# Shaping a nanobody against a Sinomonas NIPSNAP domain

The binder covers a surface where helices meet β-strands on a NIPSNAP domain-containing protein from Sinomonas. Nonpolar side chains lie among polar and charged ones there, and a 125-residue nanobody reaches them mainly through its CDR3 and CDR2 loops.

Target sequence: MYRLRAVCIVQYGKFREFAGLAKRISDVCEAKGWAKPRLLVPTAGANNEAVLEFEYPDLATLEAENRSQMTDPEFMGPYRESAAYIYPQTARTEIYEDAFDIA

Starting nanobody: QVQLVESGGGVVQPGRSLRLSCAASGSTSNIVIEGWYRQAPGKQRELVASIWSGNGFTNYADSVKGRFTISRDNSKNTMYLQMNSLKPEDTAVYYCYALVQIAAFGFLAEFELYWGQGTQVTVSS

The predicted pose of the binder on its target:
């Protein structure tokens, strides 16, 4: 299991607008049969941080859906609009792999 | 933009070892994850091992844990898979792969997945 996290700092007073973009992205993903992201915000952490987290069974699925998203106007619209509501220099993408079979 | 070339496959007896190599060339500084998949006849391609460029974290399929070790030599841009205690069920074509970050603007980066040509490993008595 892979988890892709798109992390950014949302501009003060703009969280509702950013969350609207996140919802539009989530709805597009659902309609296209892509992984549907979760919107995460810190309850104890960096102020105004927001995280969109996608889950994938393998890297091939992650790459194929990422490629499709980057060429889809319905995804790219709200994605491009995000620059108006974040500090763009704070944006980063992190990929996590489920690890450690503790048993 | 990235080329991957595997080597080190072959035919070995059960219980023996092999070391696979994956030499990377091109725009390798943007590789974020690399590793090995394998595909046995009549089966789907499965993840064997991965290694993360930034922190060196490694992960293994349950079927190879404790027997296989993935590592990287940054000076040679080469990834290795040390396969110990080989079993007939390890027989497969082994593919190295690399996930490369292409661009990051906005909150989501763009990625591309590269594959090698594959190298055959056969474990039989």
């Amino acid at each position: 299991m892979y988890r892709l996290r798109a992390v950014c700092i949302v501009q003060y007073g703009k969280f509702r607008e950013f969350a609207g973009l996140a919802k539009r992205i989530s709805d597009v993903c659902e309609a296209k049969g892509w992984a549907k992201p979760r919107l995460l915000v810190p309850t104890a952490g960096a102020n105004n941080e927001a995280v969109l987290e996608f889950e994938y069974p393998d890297l091939a699925t992650l790459e194929a859906e990422n490629r499709s998203q980057m060429t889809d106007p319905e995804f790219m619209g709200p994605y491009r609009e995000s620059a108006a509501y974040i500090y763009p220099q704070t944006a980063r993408t992190e990929i996590y792999e489920d690890a450690f079979d503790i048993a | 933009q990235v080329q991957l070339v595997e080597s080190g496959g072959g035919v070995v007896q059960p219980g023996r070892s092999l070391r696979l190599s994956c030499a990377a060339s091109g725009s390798t500084s943007n590789i974020v994850i690399e590793g090995w998949y394998r595909q046995a006849p009549g089966k789907q391609r499965e993840l064997v091992a991965s290694i993360w460029s930034g922190n060196g974290f490694t992960n293994y399929a349950d079927s190879v844990k404790g027997r296989f070790t993935i590592s990287r030599d940054n000076s040679k841009n080469t990834m290795y898979l040390q396969m110990n205690s080989l079993k007939p069920e390890d027989t497969a074509v082994y593919y190295c792969y690399a996930l490369v970050q292409i661009a990051a603007f906005g909150f989501l980066a763009e990625f591309e997945l590269y594959w090698g040509q594959g190298t055959q490993v056969t474990v039989s008595s």

All structures and outcomes here are model predictions, and experiments might show something different. Numbering runs sequentially along each chain and follows no antibody scheme. Every change is to the binder, and each candidate is compared with the current lead, initially the starting nanobody.

## 1. Candidate W52T, F107G, F111E

In the W52T, F107G, F111E variant, predicted recognition of the target is poorer. Three aromatic side chains go at once: W52 in CDR2 lay against target I95 and E97, while in CDR3, F107 reached target A6, C8 and Y79, and F111 touched target L4 and I95. Lost packing is a plausible cause, but the model cannot place this variant reliably, and no change can be singled out.

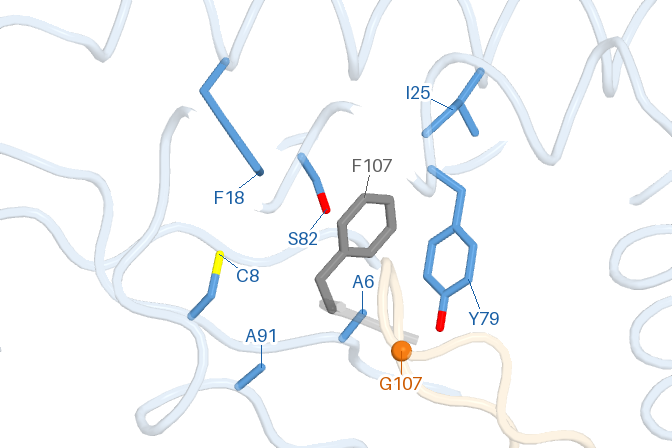
F107G overlaid on the earlier pose near target A6, C8 and Y79, with the old side chain gray, the new one orange and target residues blue. The close-ups each come from a single predicted structure, whose polar contacts are dashed; only those that persist from model to model count as bonds in the text.

## 2. Candidate L108G, L113R

Pairing L108G with L113R is predicted to be unfavorable. In CDR3, L108 nestled among target L4, M70, F75 and Y79, and L113 rested on target A60 and E63. Glycine would leave the first site empty, and arginine brings charge to the second. No dependable pose emerges to show which matters.

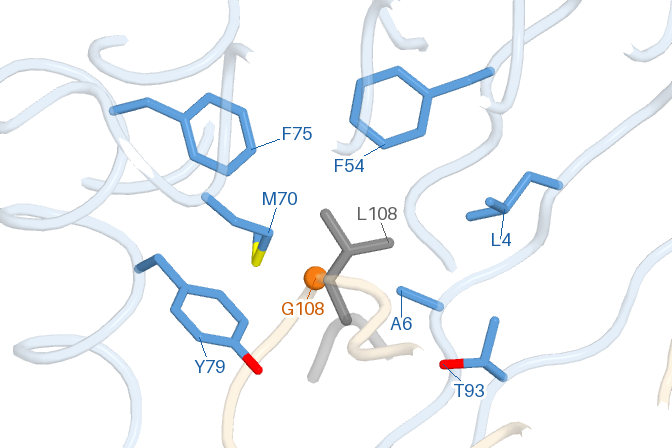
L108G near target L4, M70, F75 and Y79.

## 3. Candidate F57G, G106V, F111W, L113Y

The F57G, G106V, F111W and L113Y substitutions are predicted to reduce affinity. F57 in CDR2 gives up the ring that covered target A99, while three CDR3 positions grow, including G106, which only grazed target Y79. Crowding is possible, though the pose is too uncertain to tell.

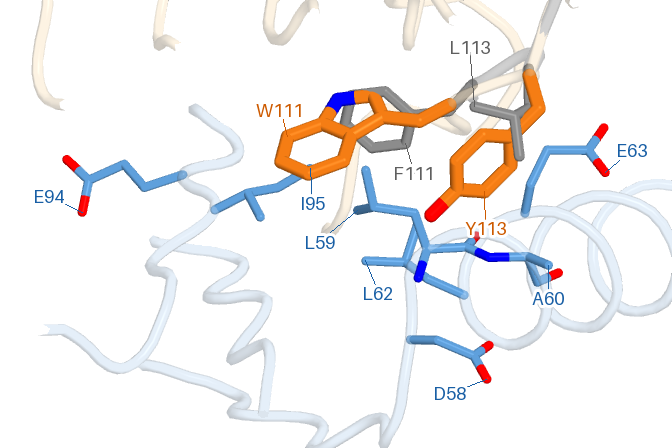
F111W and L113Y overlaid on the earlier pose near target L59, E63 and I95.

## 4. Candidate L99F, L108Y

A first look at L99F with L108Y suggests better predicted binding. In CDR3, L99 hardly reached the target, whereas F99 lies against target L59, L62, E63 and I95. Y108 keeps only target M70 from the leucine's partners, and binder G106 gains a backbone hydrogen bond to target T93. Fuller packing at 99 is the likelier benefit, although the changes are not tested separately. Both enter the current lead.

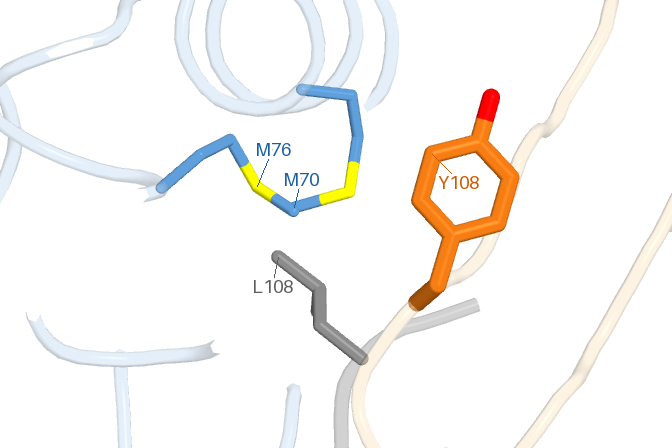
L108Y near target M70 and M76, with the old binder overlaid on the new pose.

## 5. Candidate E112T

With E112T, modelled recognition of the target is poorer. E112 in CDR3 sat near the like-charged target E63 but formed a salt bridge with target R67. Threonine hydrogen-bonds to E63 and gives up the bridge, which may have been worth more than the repulsion cost.

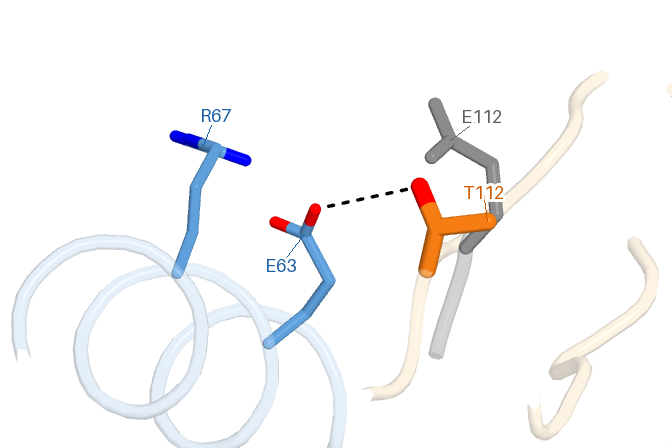
E112T beside target E63 and R67.

## 6. Candidate Y108W, F111D

Y108W together with F111D is strongly unfavorable in the prediction. Y108 leaned on target M70, and F111 on target L4, L62, N66 and I95. Aspartate would put a charge in largely nonpolar surroundings, and tryptophan needs extra room, but without a trustworthy pose both explanations remain guesses.

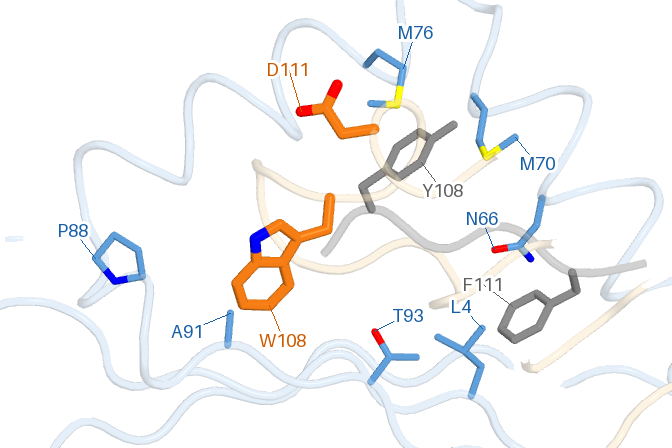
Y108W and F111D near target L4, N66, M70 and T93.

## 7. Candidate F99Y, E112N

The F99Y and E112N substitutions sharply reduce predicted affinity, leaving no reliable pose. Tyrosine adds a hydroxyl to the ring that sat against target L59, L62 and I95, where a polar group may lack a partner. Asparagine cannot maintain the salt bridge to target R67.

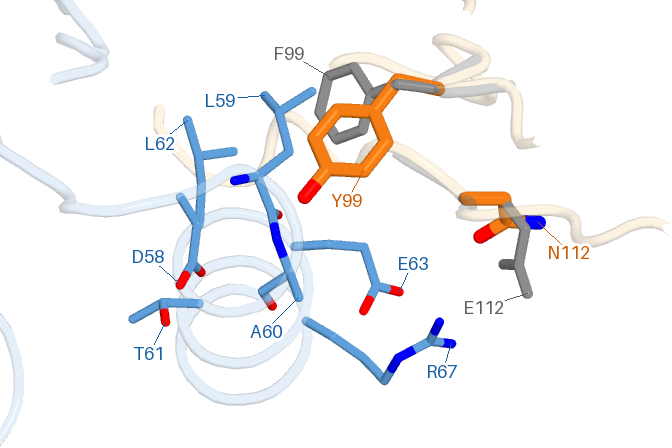
F99Y and E112N overlaid on the earlier pose near target L59, L62, E63 and R67.

## 8. Candidate E110L

At a glance, E110L seems neutral for predicted binding. E110 in CDR3 merely brushed target N66, while leucine contacts both N66 and M70. Binder F99 and F111 lose some packing, perhaps cancelling the gain. The current lead is unchanged.

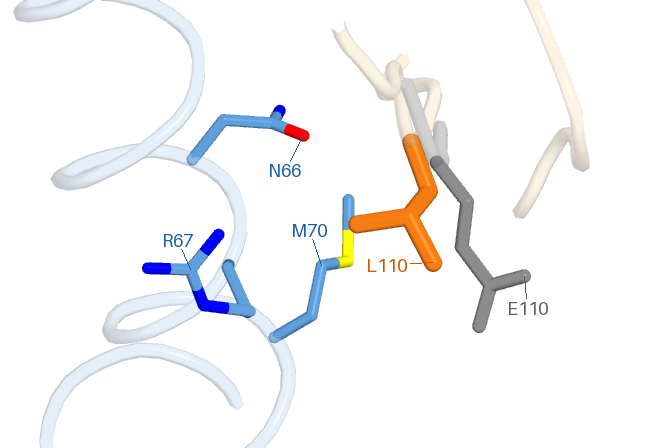
E110L near target N66, R67 and M70.

## 9. Candidate N59G, F99Y, Y108L

In the N59G, F99Y, Y108L variant, computed recognition is far poorer, and the placement is uncertain. Glycine removes the CDR2 side chain that hydrogen-bonded to target E97, and the hydroxyl returns at 99. Leucine at 108 sat well in the starting design, so suspicion falls more on the other two changes.

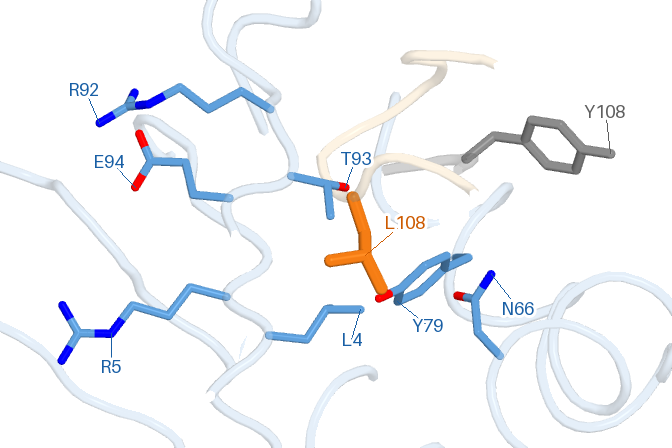
Y108L overlaid on the earlier pose near target L4, N66, Y79 and T93.

## 10. Candidate G106L, F107G, Y108F, E110L

The combination G106L, F107G, Y108F and E110L is predicted to be favorable. The tip of CDR3 rearranges. G107 surrenders the phenylalanine's broad packing but bonds backbone to backbone with target T93, previously G106's partner. L106 touches target R80, F108 settles among target M70, F75 and Y79, and both make backbone hydrogen bonds to Y79. L110 meets target N66 and M70.

Glycine's flexibility may allow this fit. F107G also appeared in candidate 1, so its value may depend on its companions, and E110L alone was neutral. All four join the current lead.

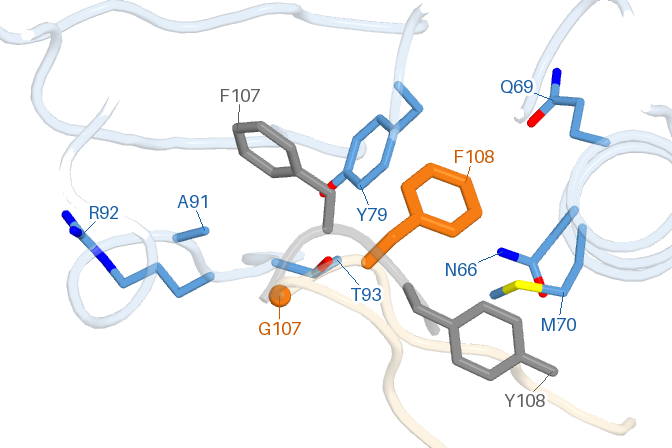
F107G and Y108F near target M70, Y79 and T93.

## 11. Candidate T58V

The T58V substitution is essentially neutral for predicted affinity. Neither side chain at this CDR2 position makes lasting contact with the target, which fits the result, although binder L106 slips off target R80. The current lead keeps threonine.

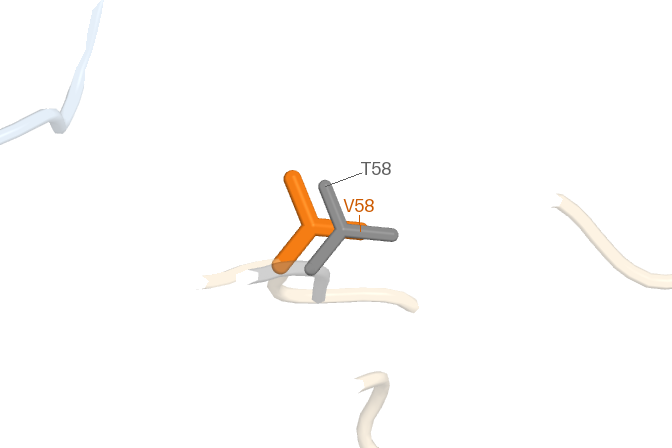
T58V, with no target residue close enough to be drawn.

## 12. Candidate W52I

On first inspection, W52I seems to help predicted binding. Tryptophan covered target I95, Y96 and E97 and hydrogen-bonded to E97, while isoleucine scarcely reaches E97. The contacts do not explain the improvement, but this lone change shows that the large ring is dispensable here. I52 is carried forward.

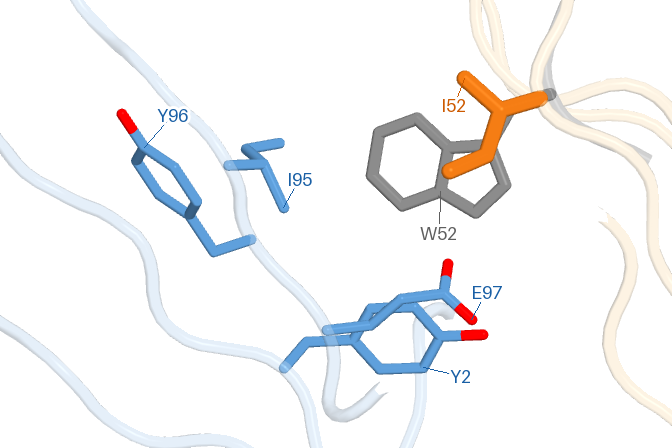
W52I near target Y2, I95, Y96 and E97.

## 13. Candidate F57M, F99M, F105V, L110M

For the F57M, F99M, F105V, L110M variant, predicted recognition is much poorer. M57 trades target A99 for I102, and M99 keeps target L59 and L62 but loses I95. In CDR3, V105 retains target M76 and exchanges R80 for M70, while M110 holds M70 but not N66. Replacing three rigid rings with smaller or more flexible groups probably loosens the fit.

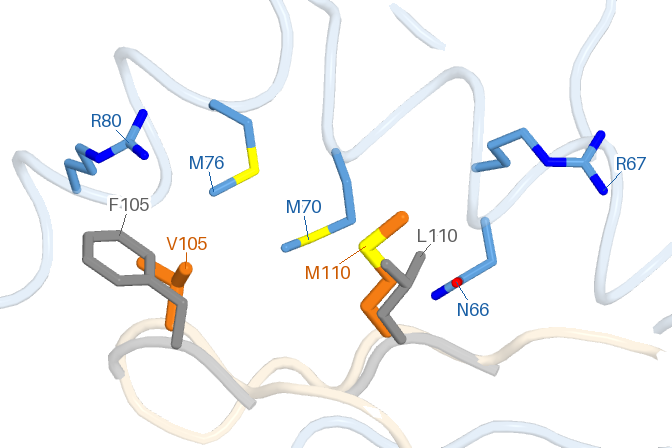
F105V and L110M near target N66, M70, M76 and R80.

## 14. Candidate A103G, A104S, F108Y

Taken together, A103G, A104S and F108Y are favorable in the model. CDR3 positions 103 and 104 make no persistent target contact before or after. Y108 keeps the phenylalanine's partners, adds target L4 and A6, and hydrogen-bonds to target Q69. Tyrosine seems suited to a nonpolar pocket with a polar rim, though the other two changes may help by shaping the loop. All three enter the current lead.

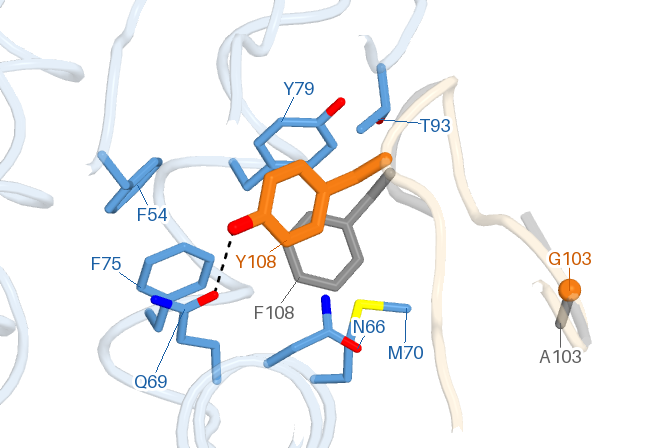
F108Y and A103G, with target Q69, M70, F75 and Y79 drawn.

## 15. Candidate L106W, G107F, L110T, L113F

The L106W, G107F, L110T and L113F substitutions greatly reduce predicted affinity. W106 keeps target A83 and P88 but loses the packing and backbone bond to Y79. F107 gains packing on target A6, Y79, I86 and A91, yet loses the backbone-to-backbone bond with T93. T110 still touches target M70, and F113 adds target L59. Elsewhere, binder N59 loses its bond to target E97. The added bulk may cost more in hydrogen bonds than it returns in packing.

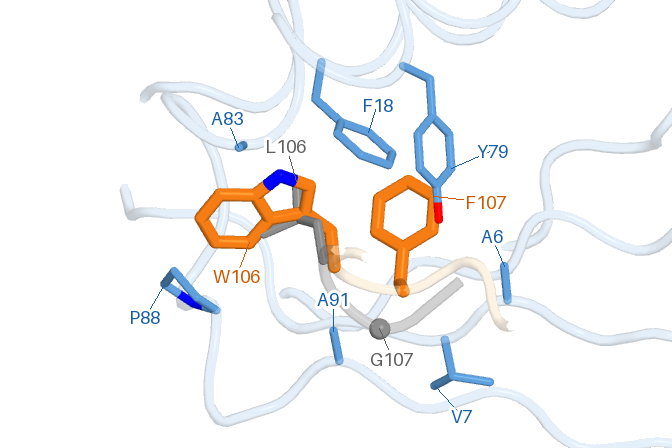
G107F and L106W near target A6, Y79, A83 and P88.

## 16. Candidate I52D, F99Y, L110T, F111L

A quick reading of I52D, F99Y, L110T and F111L points to much weaker predicted binding, with no credible pose. Aspartate would face the like-charged target E97, threonine offers target M70 less nonpolar surface, and leucine removes the ring from target T93 and I95. This is the third steep drop involving F99Y, although it never appears alone.

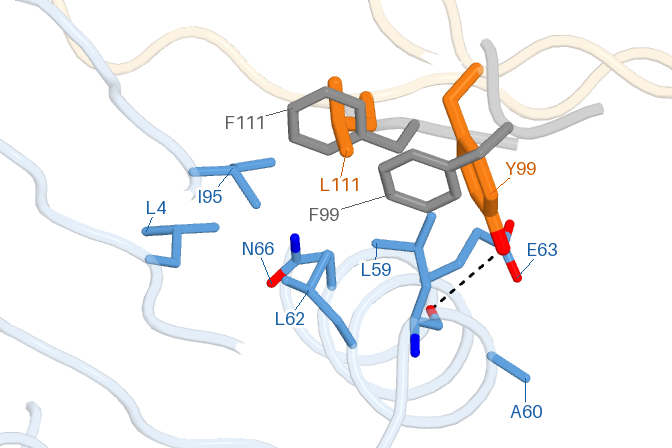
F111L and F99Y near target L4, L59, L62 and I95.

## 17. Candidate N59Y, F105M, L106Y, A109L

In the N59Y, F105M, L106Y, A109L variant, modelled recognition is far poorer. N59 bonded to target E97, F105 covered target M76 and R80, and L106 fitted against target Y79, A83 and P88. A109 in CDR3 lay close to target T93, with backbone bonds to it and N66, so leucine may not fit. The pose is too doubtful to confirm this.

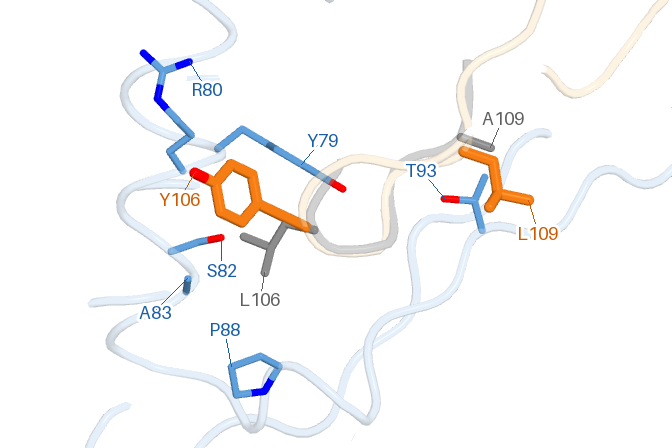
L106Y and A109L near target Y79, A83, P88 and T93.

## 18. Candidate I52W, F99L, L106G, L110Q

The set I52W, F99L, L106G and L110Q is predicted to be highly unfavorable. W52 regains its contacts with target I95, Y96 and E97, and Q110 still meets target M70. However, L99 holds only target L59, and G106 keeps its backbone bond to target Y79 but loses all its packing. Thinner CDR3 packing, along with reversing the change from candidate 12, plausibly explains the drop.

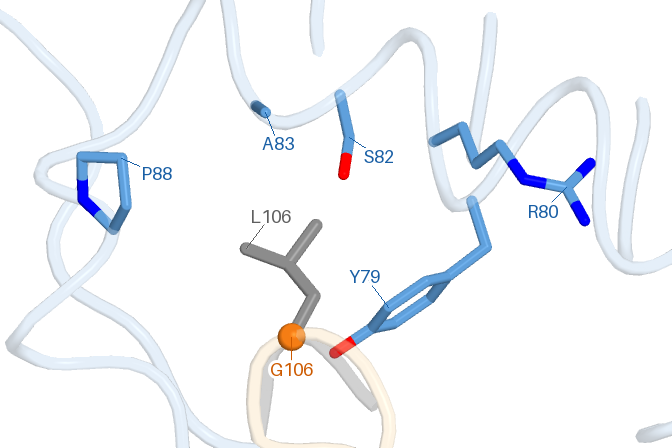
L106G near target Y79, A83 and P88.

## The resulting design

Candidate 14 is the best overall, with a confidently modelled interface and far better predicted binding than the start. It carries W52I, L99F, A103G, A104S, G106L, F107G, L108Y and E110L.

Final nanobody: QVQLVESGGGVVQPGRSLRLSCAASGSTSNIVIEGWYRQAPGKQRELVASIISGNGFTNYADSVKGRFTISRDNSKNTMYLQMNSLKPEDTAVYYCYAFVQIGSFLGYALFELYWGQGTQVTVSS

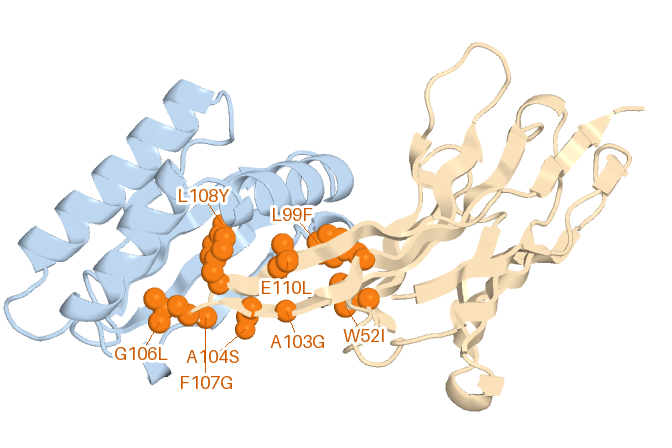
The final complex, with the target pale blue, the binder pale orange and side chains that differ from the start as orange spheres.

## What this target wants from a binder

The predictions favor a CDR3 that combines nonpolar packing with backbone hydrogen bonds. Phenylalanine suits binder position 99, against target L59, L62 and I95, and position 111, against target T93 and I95. Tyrosine at 108 fills the pocket around target M70, F75 and Y79 while bonding to Q69. Small residues at 107 and 109 lie close to target T93, flanked by F105 and leucines at 106, 110 and 113.

Around this core, the models favor isoleucine over tryptophan at binder position 52 and glutamate over threonine at 112. The best design also keeps binder N59 bonded to target E97 and has a salt bridge from framework K65 to target D101.

The predictions discourage replacing F111, adding a hydroxyl at 99 or shrinking that residue, enlarging 106, 107 or 109 in the final loop, and placing an acid at 52. These warnings come from combined changes, so they are less certain for any one position.